Mutating a nanobody against a Bacteroidota plasmid stabilization system protein

Target, a plasmid stabilization system protein from Bacteroidota: MYNSEILPFAKKDISEAASWYNSKEKGLGNRFIQAVRNKVMLIRQNPKISSIRYDTVQTAVLDIFPFMIHYTVDDFKKIVIIVGVFHTSLDPGRWTKRK

Starting nanobody, numbered sequentially along the chain: QVQLVESGGGLVQAEGSLRLSCLVSGDVSSFALVGWYRQAPGKQREFVARIFGDTIIEYADSVRGRFTISKDNSKKTLYLQMGSLQPEDTAVYYCRLIYLEDYWGQGTQVTVSS

Folding the sequences together gives this model.
């Protein structure tokens, strides 16, 4: 099973989405965070669970929420790197502008 | 753009039934966070029922056992089956979708006569 690392921008993505959902319905942001945690666990167990979309970045869709986890895999270090958590309708290029 | 259109409201006698519908149109690939809210005259808007995904359903205590929320993903339609209606259920009923933004319908009036 791979280890995981969540980059600072991805942590901010998660926090902002959770805060927004909590502002709409009490506890909904907590459900969002749990959905992210569950999907990251699946990615750690099976890093090839999704297809590569651009360069080495892969994506995995959350079940309930309209978000995707964007990640890369370091097979040498056996780590998955969470680089962003974006709405499913957003262009992958938006997260690259953060670098 | 995303629009929500409620229908099925009207005047009904106490102990009667109504079925509300909410058609979701526009660029929405999922409506897994949907619900019904209501606002009685002089009161704040209140939660009635909601669905998370396909399996998690929650009701306000005041309607539990009398109302049933459901959805049809293929028709992009949210339903509220209202039974054993009482005058206290008189309100404007709104459907809501929480997706990329927070969307509300214009509402449909339900009036329950005693």

However plausible they look, the structures and binding effects below are computed, not measured.

1. Problem: Does G53Y reduce the binder's affinity? Solution: Yes, predicted affinity decreases, so the starting design remains the parent sequence, the best so far. In CDR2, G53 only grazes target I64, and with tyrosine there the binder has no reliable pose. The ring may not fit, or the loop may need glycine's flexibility.

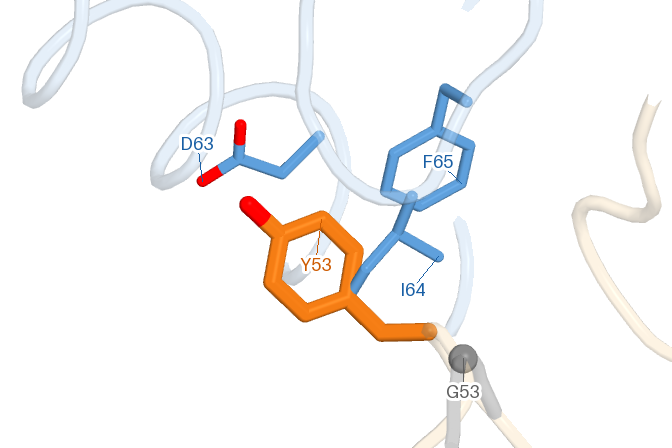
G53Y overlaid on the parent pose near target D63, I64 and F65, with the old side chain gray, the new one orange and target residues blue. The close-ups each come from a single predicted structure, whose polar contacts are dashed; a bond that most other predictions lack is treated as absent in the text.

2. Problem: Does I98H/Y99L improve affinity? Solution: No, modelled affinity drops. In CDR3, I98 rests against target W20, Y21 and L28, while Y99 touches target P66 and hydrogen-bonds through its backbone to Y21. The mutant cannot be placed with confidence. Polar histidine may suit that greasy patch poorly, but either substitution could be responsible.

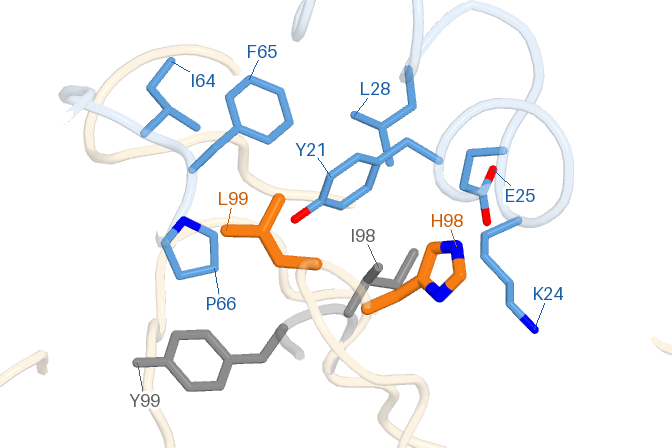
I98H/Y99L overlaid on the parent pose near target Y21, L28 and P66.

3. Problem: If we introduce I56E, does binding go down? Solution: No, predicted binding goes up, and this mutant becomes the parent sequence. Isoleucine in CDR2 hardly reaches target R31, whereas glutamate forms a salt bridge with it, a likely source of the gain. Binder E58 gives up its own bridge to that arginine. Elsewhere, binder S30 gains a hydrogen bond to the target's I64 backbone, and binder L33 loses contact with target Y21.

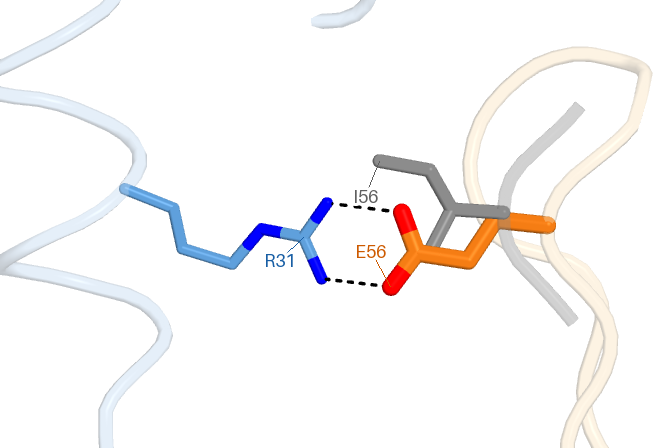
I56E beside target R31.

4. Problem: Is complex formation favoured or disfavoured by I98H/E101W? Solution: Strongly disfavoured, in the prediction. Binder I98 now nestles against target W20, Y21, K24 and L28, while its CDR3 neighbour E101 merely brushes W20. No dependable pose emerges. Both mutants carrying H98 fare badly, which casts suspicion on histidine without isolating it.

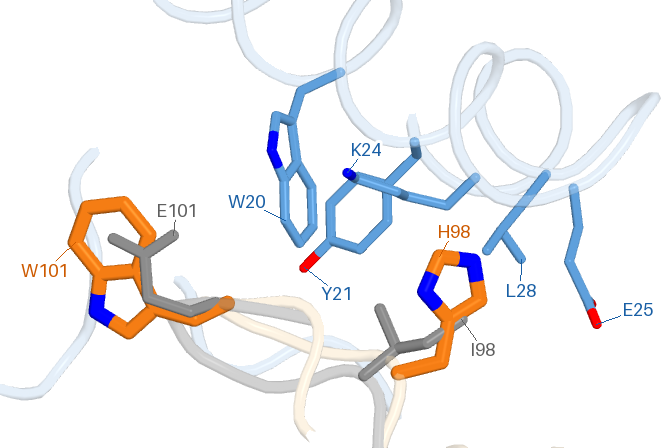
I98H/E101W overlaid on the parent pose near target W20, Y21 and K24.

5. Problem: Would skipping F31T/E56I mean missing a better binder? Solution: No, predicted binding declines sharply, and the pose becomes uncertain. Restoring isoleucine in CDR2 removes the charge that pairs with target R31. Binder F31 has no consistent target contact, though it might help shape CDR1.

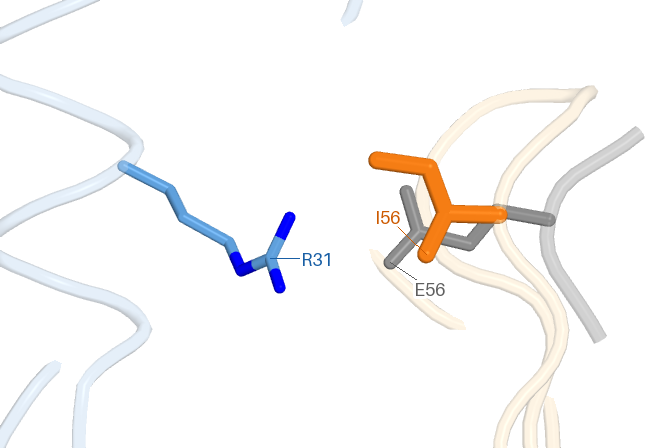
The E56I substitution beside target R31.

6. Problem: Is the I98M/Y99T mutant a better binder than the parent sequence? Solution: No, it is predicted to be far poorer, with no settled pose. Flexible methionine replaces the branched isoleucine lying against target W20 and Y21, and small threonine replaces the ring on target P66. Side-chain shape may matter as much as hydrophobicity in this part of CDR3.

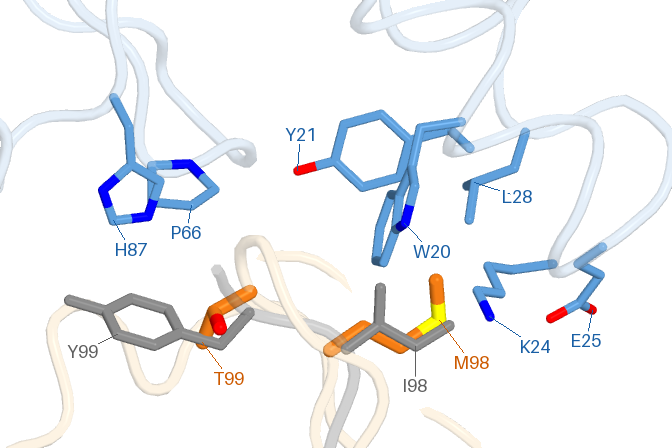
I98M/Y99T with target W20, Y21, L28 and P66.

7. Problem: Does A32L reduce affinity? Solution: No, predicted affinity seems steady, and the parent sequence keeps alanine. In CDR1, A32 touches target I64, and the longer leucine also reaches target Y21 and F65. However, binder S30 loses its hydrogen bond to the target backbone, which may cancel the benefit of extra packing.

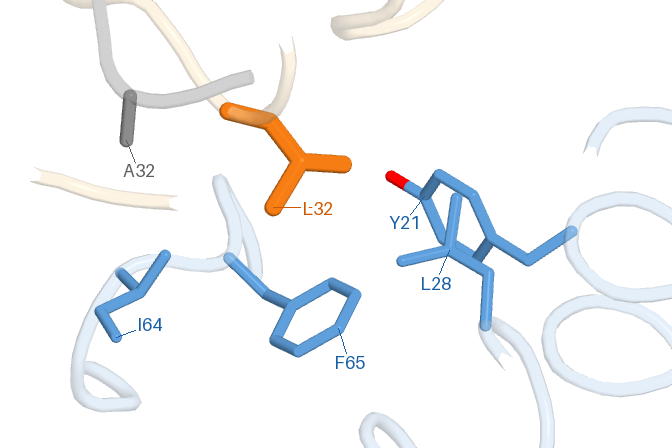
A32L among target Y21, L28, I64 and F65.

8. Problem: Does L33A/I98L improve affinity? Solution: No, computed affinity drops steeply. L33 in CDR1 and I98 in CDR3 both lean on target L28, and the mutant finds no convincing pose. Shortening one side chain while moving the other's branch point plausibly loosens a shared hydrophobic cluster.

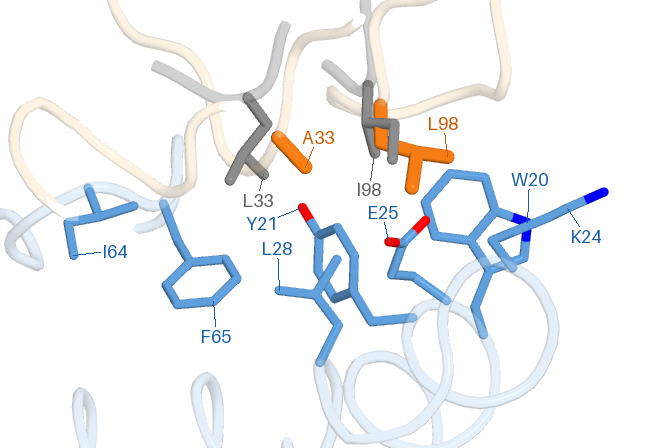
L33A/I98L with target W20, Y21, L28 and F65.

9. Problem: If we introduce S30W/G53V, does binding go down? Solution: Yes, predicted binding falls a long way. Tryptophan removes the CDR1 hydroxyl available to bond with the target's I64 backbone, and valine adds bulk where CDR2 skims the same residue. Crowding is possible, but there is no trustworthy pose to confirm it.

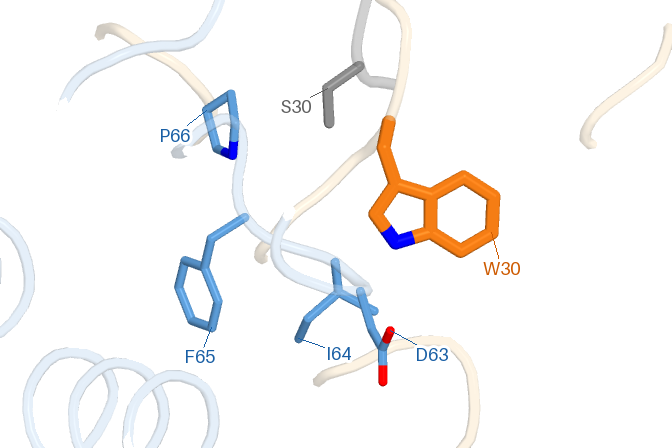
The S30W substitution near target D63, I64, F65 and P66.

10. Problem: Is complex formation favoured or disfavoured by L33R/G53I? Solution: It is predicted to be heavily disfavoured, and the pose is unresolved. Arginine puts a charge where binder L33 meets the nonpolar target L28, probably a poor match. Isoleucine may also strain CDR2, where glycine lies just within reach of target I64.

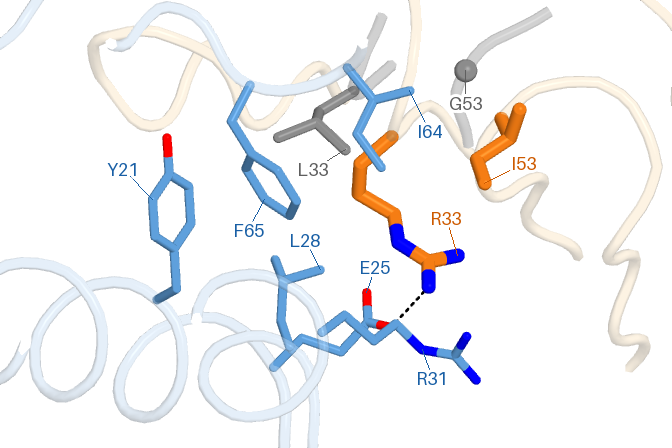
L33R/G53I near target Y21, L28, I64 and F65.

11. Problem: Would leaving out R96L/D102E mean missing a better binder? Solution: No, expected binding declines greatly. In CDR3, R96 forms a salt bridge with target E25 and hydrogen-bonds to the backbone of target K24, while D102 pairs with that lysine's charge. The mutant has no reliable pose. Leucine can make neither of arginine's bonds, so it is the likelier culprit, although the longer acid could contribute.

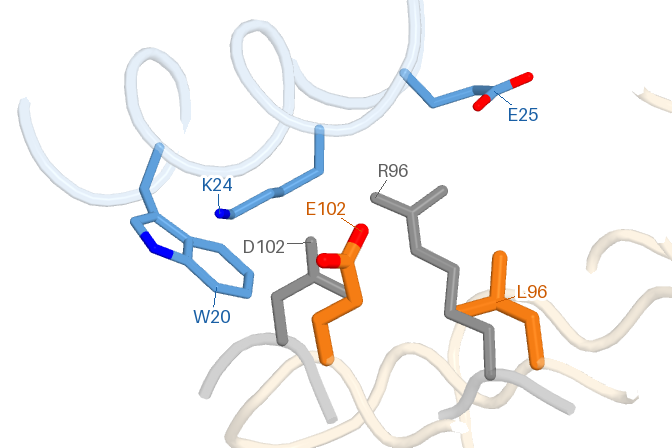
R96L/D102E with target W20, K24 and E25.

12. Problem: Is the S30L/A32S mutant a better binder than the parent sequence? Solution: Yes, it is predicted to bind better, and both substitutions join I56E in the parent sequence. Binder position 30 trades its hydrogen bond to the target's I64 backbone for packing against target I64, F65 and P66. Binder S32 now bonds to that backbone while still touching I64, as alanine does. Together they appear to give CDR1 more hydrophobic contact without sacrificing a polar anchor.

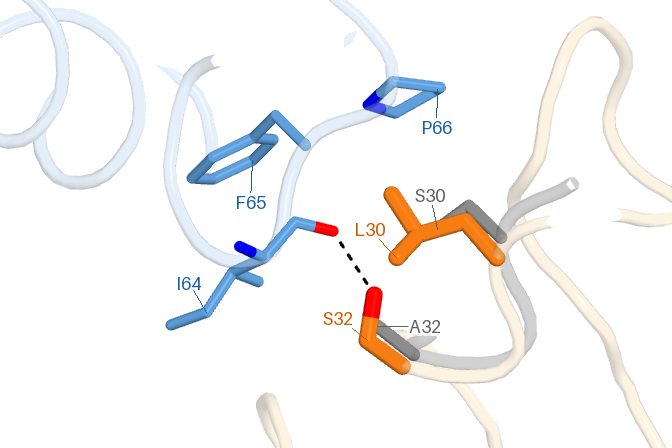
S30L/A32S beside target I64, F65 and P66.

13. Problem: Does L33E/L100E reduce affinity? Solution: Yes, modelled affinity decreases severely, leaving no clear pose. In the current parent sequence, L33 in CDR1 contacts target I64 and F65, and L100 in CDR3 contacts target P66 and H87. Burying two carboxylates against these largely nonpolar surfaces probably costs too much in lost hydration.

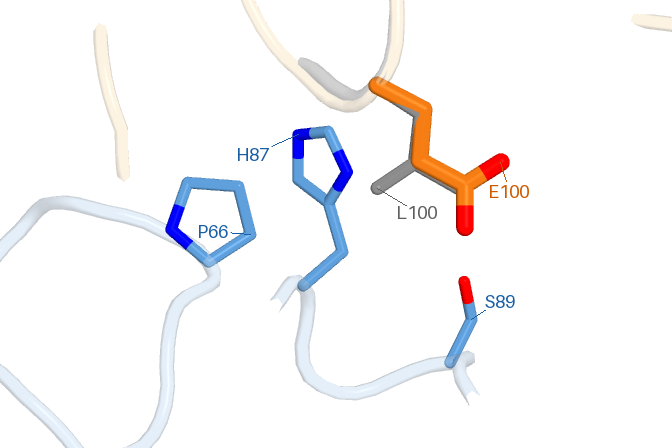
L100E overlaid on the parent pose near target P66, H87 and S89.

14. Problem: Does E56R/R96I improve affinity? Solution: No, predicted affinity is much lower. The pair removes the binder's side of two salt bridges, from CDR2 to target R31 and from CDR3 to target E25. The new arginine may also repel target R31, though the mutant's placement is too uncertain to tell.

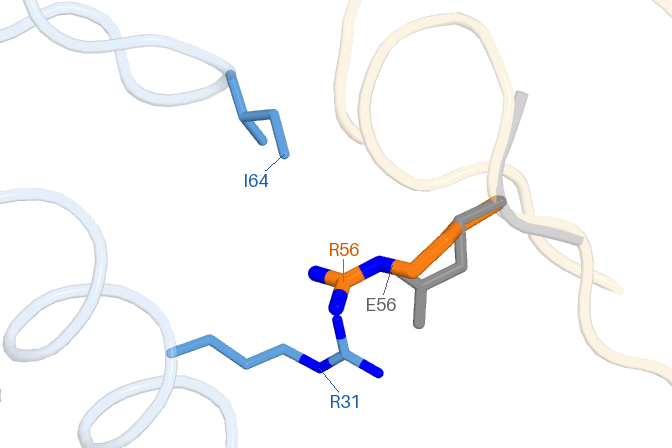
E56R overlaid on the parent pose near target R31 and I64.

15. Problem: If we introduce L30Y/G53R, does binding go down? Solution: Yes, computed binding drops sharply, and no firm pose is found. Tyrosine replaces the CDR1 leucine lying along target I64, F65 and P66, while arginine replaces the CDR2 glycine near I64. Losing that glycine is a plausible cause, given the G53Y result, but tyrosine may share the blame.

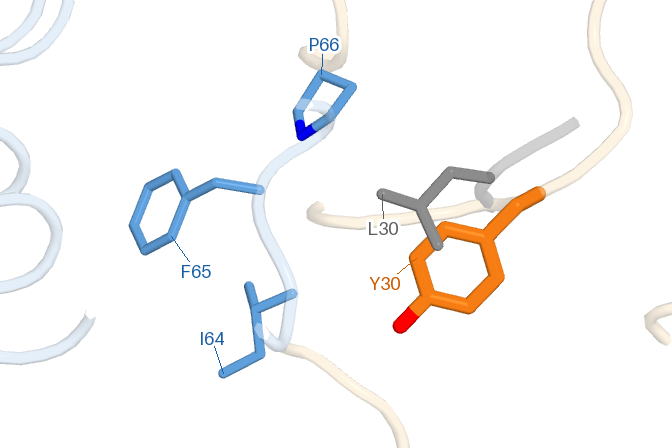
L30Y overlaid on the parent pose near target I64, F65 and P66.

16. Problem: Is complex formation favoured or disfavoured by R50Y/G53I? Solution: Strongly disfavoured, according to the prediction, with no dependable pose. In CDR2, R50 lies against target E25 and forms a salt bridge that neutral tyrosine cannot reproduce. That loss may compound the cost of replacing binder G53.

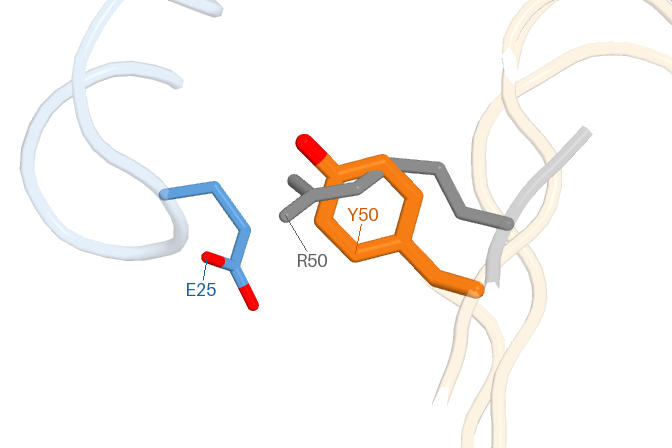
The R50Y substitution beside target E25.

17. Problem: Would passing over L30R/L100N mean missing a better binder? Solution: Yes, it is predicted to bind better and becomes the parent sequence. In CDR1, R30 keeps leucine's contact with target P66 and swaps the other packing for hydrogen bonds to the backbone of target L62, I64 and F65. Arginine's several donors are well suited to backbone carbonyls. In CDR3, N100 lets go of target P66, stays against target H87 and adds a backbone hydrogen bond to it. Elsewhere, binder S29 bonds to target T88, binder Y99 bonds through its backbone to target H87, and binder L33 regains target Y21, while binder F52 loses target R31. The richer hydrogen bonding may explain the gain, but neither substitution can be credited alone.

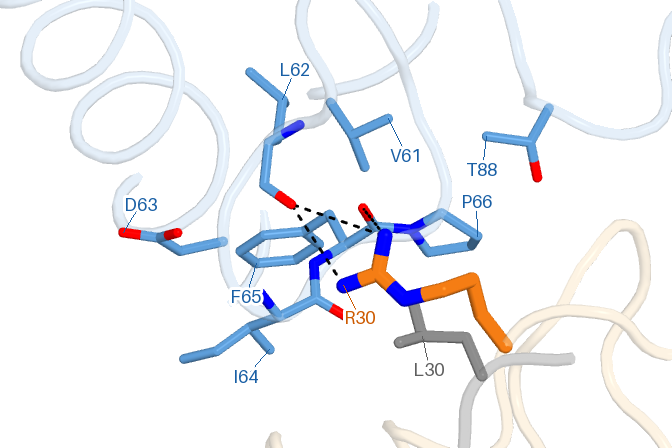
The L30R substitution with target L62, I64, F65 and P66.

The best design carries S30R/A32S/I56E/L100N, has a confidently modelled interface and is predicted to bind far better than the start.

Final sequence: QVQLVESGGGLVQAEGSLRLSCLVSGDVSRFSLVGWYRQAPGKQREFVARIFGDTEIEYADSVRGRFTISKDNSKKTLYLQMGSLQPEDTAVYYCRLIYNEDYWGQGTQVTVSS

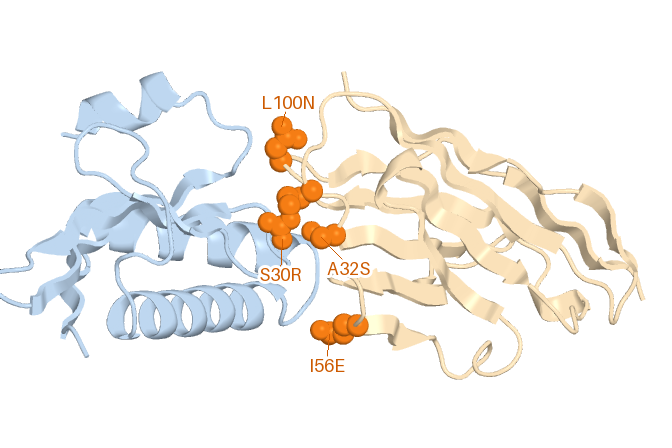
The final complex, with the target pale blue, the binder pale orange and the S30R/A32S/I56E/L100N side chains as orange spheres.

On the target's helical side, the predictions favour hydrophobic packing flanked by matched charges. Binder L33, F52 and I98 cover target W20, Y21, L28 and nearby F65. Binder R50 and R96 pair with target E25, and an acid at binder position 56 pairs with target R31.

Along the target's L62 to P66 loop, they favour side chains that both pack and hydrogen-bond to the backbone, as binder R30 and S32 do. The binder's aromatic Y99 and polar N100 meet target H87 through packing and backbone bonds.

They argue against removing the salt bridges to target E25 and R31, charging or shrinking binder L33, reshaping binder I98 and Y99, or replacing binder G53. Only the last of these warnings rests on a single substitution; the others are inferred from pairs.